The target is a carbonic anhydrase from Actinomycetota: MNNSEALRTANTQFAQTDLKKGVPQIPFVPNKQVYVITCIDPRVDPSDVFELTLGDAIVARSVGGRVTQAVLDDMAWISYLHETKTPDADWFEVMVMHHTDCGSGLMADAELRAGFVKRGFDGSTLVATAVTNPADTVPGDVNRILQDTHLSGDIRVSGWSYDIHTGIATQLVAPHCRNGQG

The starting design is a 65-residue helical minibinder: NSAFEQAERVARRIIEKARSGELTREQAIERMQTHAEFDQDKNPDSPELKAHLAEMVERVREALA

The site is mostly loop. One stretch of the target runs from Pro24 to Gln33, offering the hydrophobic side chains of Ile26, Pro27, Phe28 and Val29 along with exposed backbone. The other begins in a helix carrying Leu81, Thr84 and Lys85 and continues as a loop through Thr86, Pro87, Asp88, Ala89 and Asp90. The binder lays its first two helices, and the loop after them, across both stretches.

All structures and binding effects described here come from computation and would have to be confirmed by experiment. Each candidate is made from, and compared with, the best design so far, called the baseline.

## Candidate 1: T34Y

Thr34, in the binder's second helix, rests against the target's Lys85. Replacing it with tyrosine is computed to be unfavorable. Tyr34 keeps that contact and adds a hydrogen bond to Lys85, and the binder's Gln6 reaches the target's Asp90, but the binder's His35 loses the target's Thr86. The larger ring may disturb the fit next door, and a hydrogen bond to a flexible lysine probably repays little.

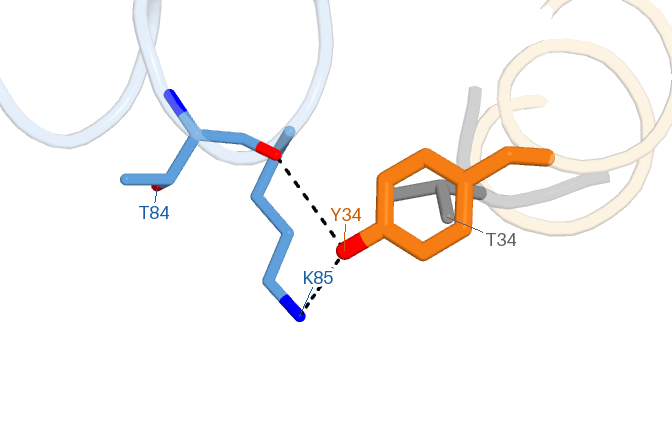
T34Y beside the target's Thr84 and Lys85, with the old side chain in gray, the new one in orange and target residues in blue. Throughout, dashed lines are the polar contacts of just the one model drawn; only those that persist from model to model count as bonds in the text.

## Candidate 2: N1M/A3W/R9W/N43L

In the binder, terminal Asn1 touches the target's Asn31, while Ala3 lies along the target's Gln25, Ile26 and Pro27 and shares a backbone hydrogen bond with Gln25. Arg9 forms a salt bridge with the target's Asp90, and loop residue Asn43 contacts the target's Gln25 and hydrogen-bonds to its Ile26 backbone.

The combination is a poorer predicted binder. Met1 only grazes the target, Trp3 shifts to the target's Val29, Trp9 lies on its Ala89 and Asp90 with no salt bridge, and Leu43 has no lasting partner. The binder's Gln6 and Arg13 lose contacts too. Trading specific polar bonds for hydrophobic bulk seems to unseat the first helix, though no single substitution can be blamed.

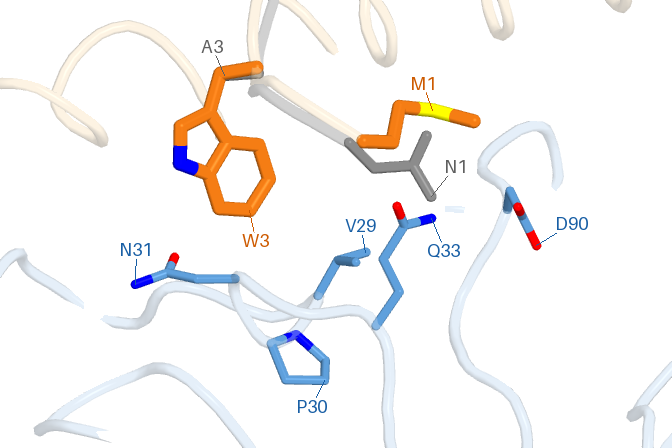
A3W and N1M near the target's Val29, Pro30, Asn31, Gln33 and Asp90, with the old binder superimposed on the new pose.

## Candidate 3: A3L

Here the binder's Ala3, which sits against the target's Gln25, Ile26 and Pro27, changes alone. Predicted affinity is about the same. Leu3 covers the same residues but lacks the backbone hydrogen bond to Gln25, while the binder's Phe38 picks up the target's Leu81. These small changes may cancel, and the baseline stays.

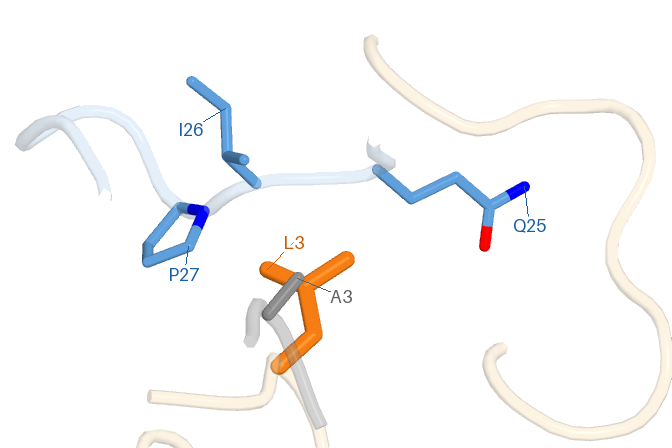
A3L against the target's Gln25, Ile26 and Pro27.

## Candidate 4: R31K

Arg31, in the binder's second helix, lies over the target's Pro87 and Asp88 and forms a salt bridge with the aspartate. With lysine in its place, predicted affinity decreases. Lys31 keeps the salt bridge but not the packing, and the binder's Thr34 comes away from the target's Lys85. New contacts from the binder's Phe38 to the target's Leu81, and from its Lys42 to the target's Pro27 backbone, do not compensate. Charge alone appears insufficient; arginine's longer reach and flat guanidinium group probably matter as well.

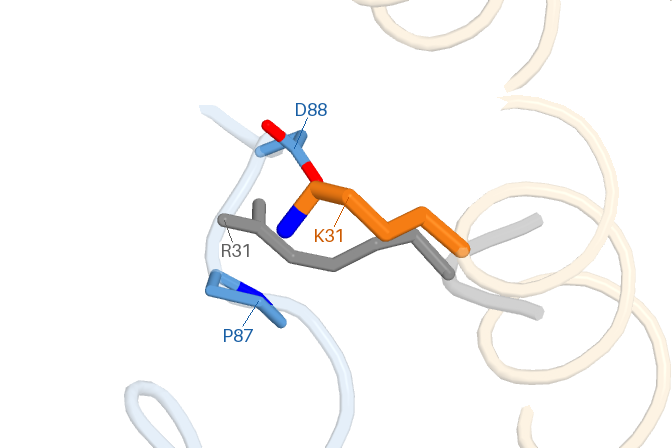
R31K beside the target's Pro87 and Asp88.

## Candidate 5: S2Y

Ser2, at the start of the binder's first helix, only brushes the target's Gln25, Pro27 and Asn31. Tyrosine here gives a predicted gain, and this candidate becomes the baseline. The ring lies against the target's Pro27, Asn31 and Gln33, and Tyr2 hydrogen-bonds to its Asp90. The binder's Gln6 also engages Asp90, and its Asp39 meets the target's Pro27, although its Ala3 loses that proline. Tyrosine plausibly suits this mixed surface because it offers a flat face to proline and a hydroxyl to polar neighbors.

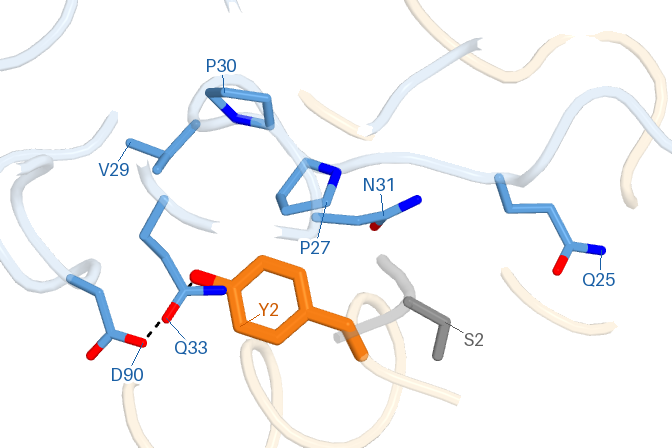
S2Y among the target's Pro27, Asn31, Gln33 and Asp90.

## Candidate 6: Y2S/K42M

The binder's Tyr2, which spans the target's Pro27, Asn31, Gln33 and Asp90, returns to serine. Lys42, which leans on the target's Phe28 from the end of the second helix, becomes methionine. The pair is computed to be roughly neutral and is not kept. Ser2 again makes only glancing contact, and Met42 stays on Phe28. Since tyrosine was just favored over serine, methionine may be making up the difference as a more hydrophobic partner for the phenyl ring, but it is not tested alone.

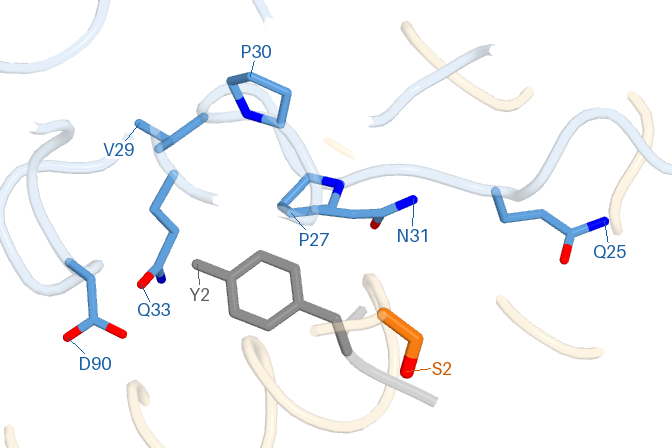
Y2S near the target's Pro27, Asn31, Gln33 and Asp90.

## Candidate 7: A3V/K42F

In the baseline, the binder's Ala3 touches the target's Gln25 and Ile26, and its Lys42 touches the target's Phe28. Changing them to valine and phenylalanine yields a better predicted binder, and both are carried forward. Val3 recovers the target's Pro27, and Phe42 spreads across Ile26, Pro27 and Phe28. The binder's Gln6 gives up the target's Asp90, and its Asp39 leaves Pro27. Burying this hydrophobic stretch more fully is the likely benefit, though the credit belongs to the pair.

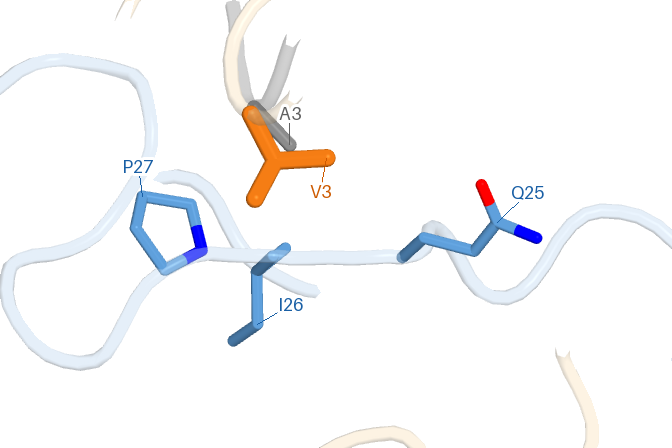
A3V against the target's Gln25, Ile26 and Pro27.

## Candidate 8: R13N

From the binder's first helix, Arg13 hydrogen-bonds to the backbone of the target's Asp88 and forms a salt bridge with its Asp90. Asparagine brings a predicted loss. Asn13 preserves the backbone bond, but the salt bridge disappears, and the binder's Arg31 no longer packs against Asp88. This acidic loop seems to prefer a long, positive side chain to a short, neutral one.

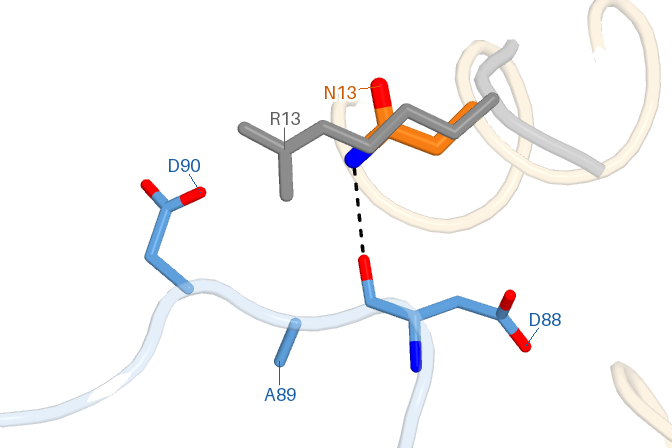
R13N facing the target's Asp88, Ala89 and Asp90.

## Candidate 9: R31W/F38N

Both positions are in the binder's second helix. Arg31 pairs with the target's Asp88 and lies on its Pro87, while Phe38 sits between the target's Phe28 and Lys85. Predicted affinity decreases sharply. No reliable bound arrangement emerges, so there are no new contacts to interpret. Removing both a salt bridge and a ring that joins the two stretches of the site could explain this, but the effects cannot be separated.

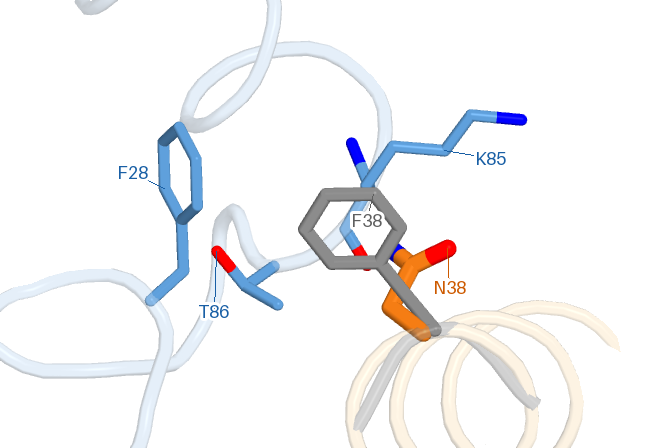
F38N near the target's Phe28, Lys85 and Thr86, with the variant superimposed on the earlier design's pose.

## Candidate 10: F4Y/Q6R/R9Q/H35Y

In the binder's first helix, Phe4 skims the target's Gln25, Gln6 rests on its Pro27 and Ala89, and Arg9 pairs with its Asp90. In the second helix, His35 touches the target's Thr86. Together these substitutions are computed to be favorable, and all enter the baseline.

Arg6 lies along the target's Pro27 and Gln33 and hydrogen-bonds to the backbone of Val29, Pro30 and Asn31. Tyr4 and Tyr35 do much as their predecessors did, Gln9 has no stable partner, and the binder's Tyr2 loses the target's Gln33. Arg6 is the most conspicuous change, since guanidinium is well suited to a cluster of backbone carbonyls, but its contribution is not isolated. The gain comes despite losing the Arg9 salt bridge.

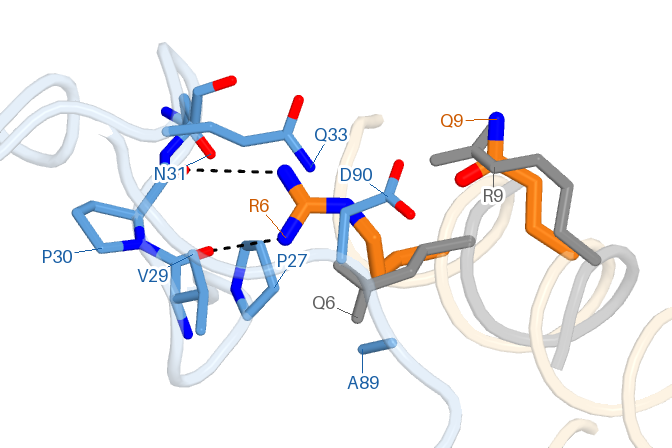
Q6R and R9Q near the target's Pro27, Val29, Pro30, Asn31, Gln33 and Asp90.

## Candidate 11: Q27E

Gln27, in the binder's second helix, makes no consistent contact with the target. Glutamate leaves predicted affinity essentially unchanged and is not adopted. Glu27 has no partner either, so the added charge is presumably too remote to matter.

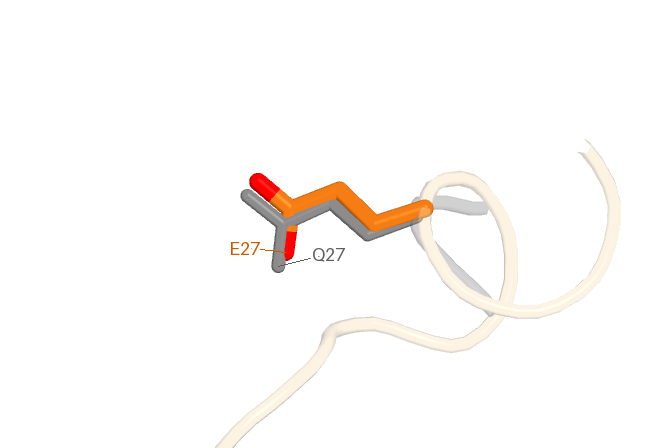
Q27E, with no target residue close enough to be drawn.

## Candidate 12: F42L

The binder's Phe42 covers the target's Ile26, Pro27 and Phe28. With leucine, the design is a comparable predicted binder, and the baseline keeps phenylalanine. Leu42 reaches only Phe28. The wider footprint of the ring therefore seems dispensable, and a hydrophobic contact with Phe28 may be enough.

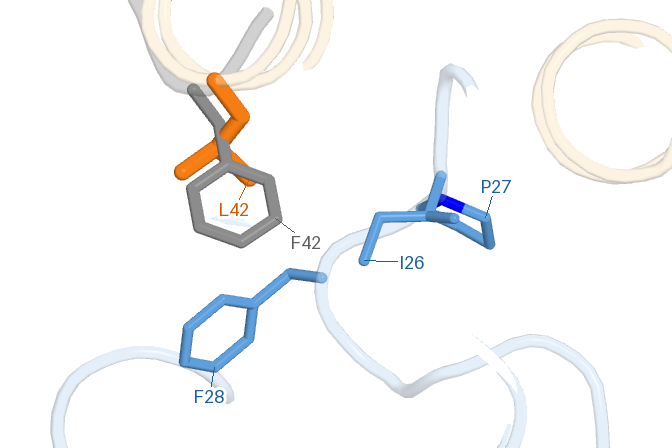
F42L beside the target's Ile26, Pro27 and Phe28.

## Candidate 13: Y4N/I14L/R31W/F38H

The binder's Tyr4 grazes the target's Gln25, and its Ile14 touches the target's Asp88. Arg31 engages the target's Pro87 and Asp88, while Phe38 nestles among the target's Phe28, Leu81, Lys85 and Thr86. The result is a large predicted loss, with no dependable model of the complex. As in candidate 9, positions 31 and 38 change together, which casts suspicion on them without clearing the other substitutions.

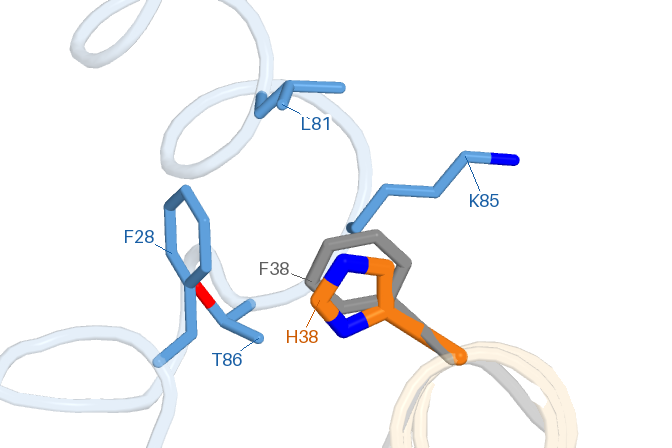
F38H among the target's Phe28, Leu81, Lys85 and Thr86, with the variant superimposed on the earlier design's pose.

## Candidate 14: Y2S

The binder's Tyr2, now lying against the target's Pro27 and Asn31, reverts to serine with no accompanying change. This is computed to be strongly unfavorable. Ser2 makes no lasting contact, suggesting that the ring helps hold the start of the helix against the loop. The same reversion was tolerated alongside K42M in candidate 6, so either methionine compensated there or the later interface depends more on tyrosine.

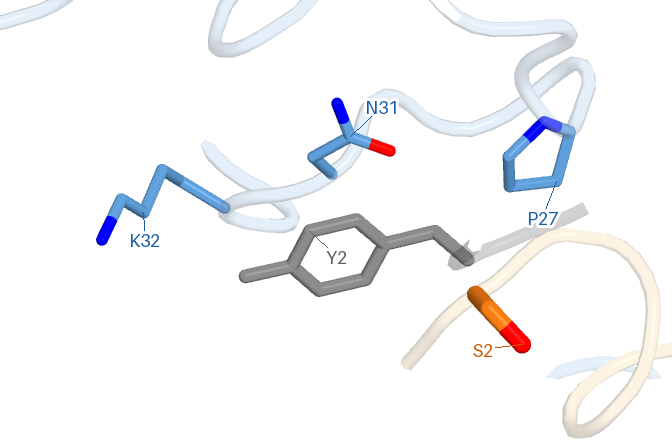
Y2S near the target's Pro27, Asn31 and Lys32.

## Candidate 15: R31I

The binder's Arg31, with its salt bridge to the target's Asp88 and its contact with Pro87, is replaced by isoleucine. This is a far poorer predicted binder, for which no trustworthy docked structure is obtained. Losing arginine is thus sufficient for a large drop even with the binder's Phe38 intact. Lysine cost less in an earlier baseline, which suggests that positive charge is the main requirement and arginine's shape an added benefit.

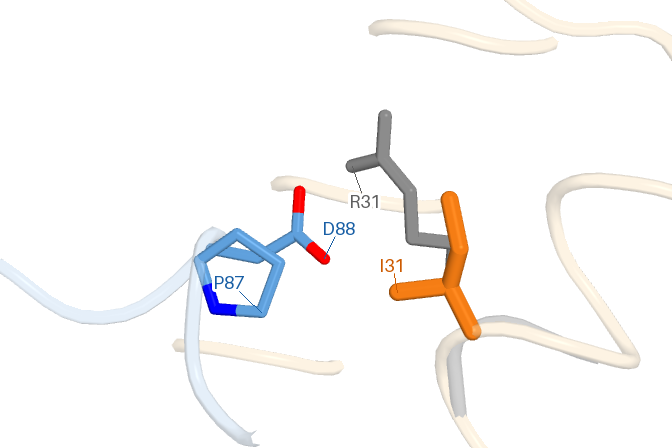
R31I by the target's Pro87 and Asp88, with the variant superimposed on the earlier design's pose.

## Candidate 16: R6F

The binder's Arg6 touches the target's Pro27 and Gln33 and hydrogen-bonds to the backbone from Val29 to Asn31. Predicted affinity decreases with phenylalanine. Phe6 settles against the target's Pro27, Val29 and Ala89, but its ring cannot supply those bonds. The binder's Tyr2 takes over hydrogen bonding to Val29 and Pro30, while its Val10 loses the target's Asp88. The exposed backbone seems better served by arginine than by hydrophobic cover.

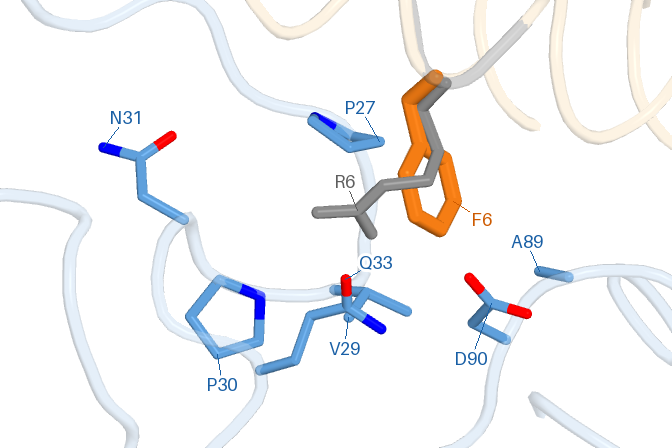
R6F near the target's Pro27, Val29, Pro30, Asn31 and Ala89.

## Candidate 17: F38Y/S46G

The binder's Phe38 contacts the target's Phe28, Leu81, Lys85 and Thr86, and its loop residue Ser46 hydrogen-bonds to the target's Gln25. Changing both produces a large predicted loss. Tyr38 loses Phe28 while keeping the rest, and Gly46 has no partner. The binder's Val3 leaves the target's Gln25 and Ile26, and its Arg6 slips from the target's Pro27 toward Val29. A poorly accommodated hydroxyl, a looser glycine loop, or both could account for this shift.

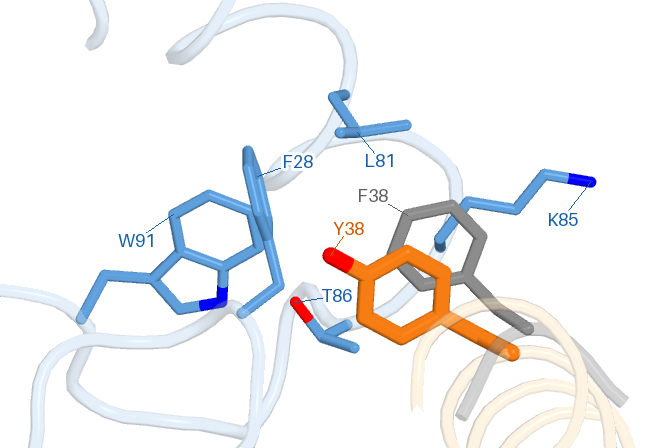
F38Y among the target's Phe28, Leu81, Lys85, Thr86 and Trp91.

## Candidate 18: L49A

Leu49, in the binder's third helix, makes only marginal contact with the target's Gln25. Shortening it to alanine is computed to be unfavorable. Ala49 has no stable target contact, the binder's Ser46 loses its hydrogen bond to Gln25, and its Val3 loses the target's Pro27. Leucine probably acts indirectly, supporting the binder residues that meet the target.

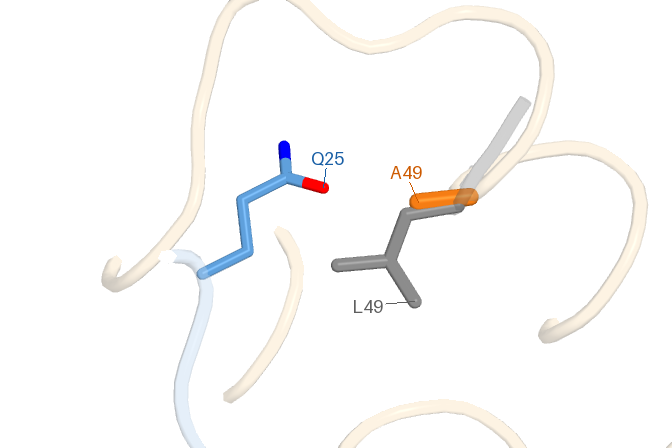
L49A near the target's Gln25.

## The final design

The best design overall is candidate 10, which carries S2Y/A3V/F4Y/Q6R/R9Q/H35Y/K42F. It is a far better predicted binder than the start, and its interface is modelled with confidence.

Its sequence is: NYVYERAEQVARRIIEKARSGELTREQAIERMQTYAEFDQDFNPDSPELKAHLAEMVERVREALA

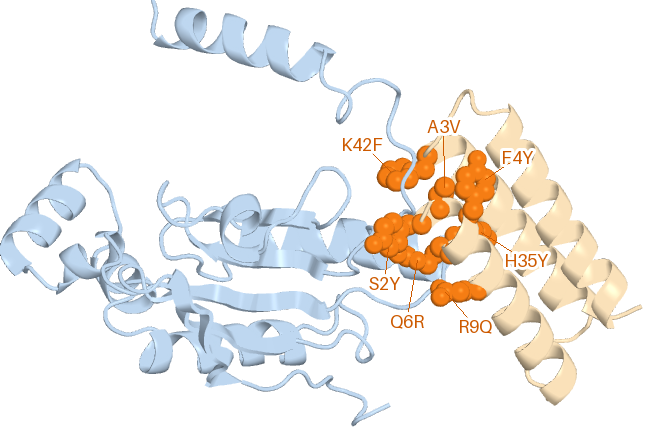
The whole final complex, with the target in pale blue, the binder in pale orange and side chains that differ from the start as orange spheres.

## What this target wants

At the target's acidic loop, the predictions favor long, positive side chains: the binder's Arg31 against Pro87 and Asp88, and its Arg13 reaching Asp90. The binder's Lys17 also pairs with Asp88 but is never varied, and the salt bridge from position 9 can be spared in the combination that removes it.

Along the target's Gln25 to Gln33 stretch, they favor tyrosine at binder position 2, arginine at 6 for the exposed backbone, a modest aliphatic residue at 3, and phenylalanine or leucine at 42 against Phe28. Phe38 links the two stretches and is best kept, although it is only ever changed alongside other positions. The binder's Asn43 and Ser46 supply polar contacts to the target's Gln25 and Ile26, with Leu49 apparently supporting this region.

The predictions argue against replacing the arginines at 6, 13 or 31 with uncharged residues, shrinking Tyr2 or Leu49, putting tyrosine at 34, or exchanging several polar contacts for hydrophobic bulk at once.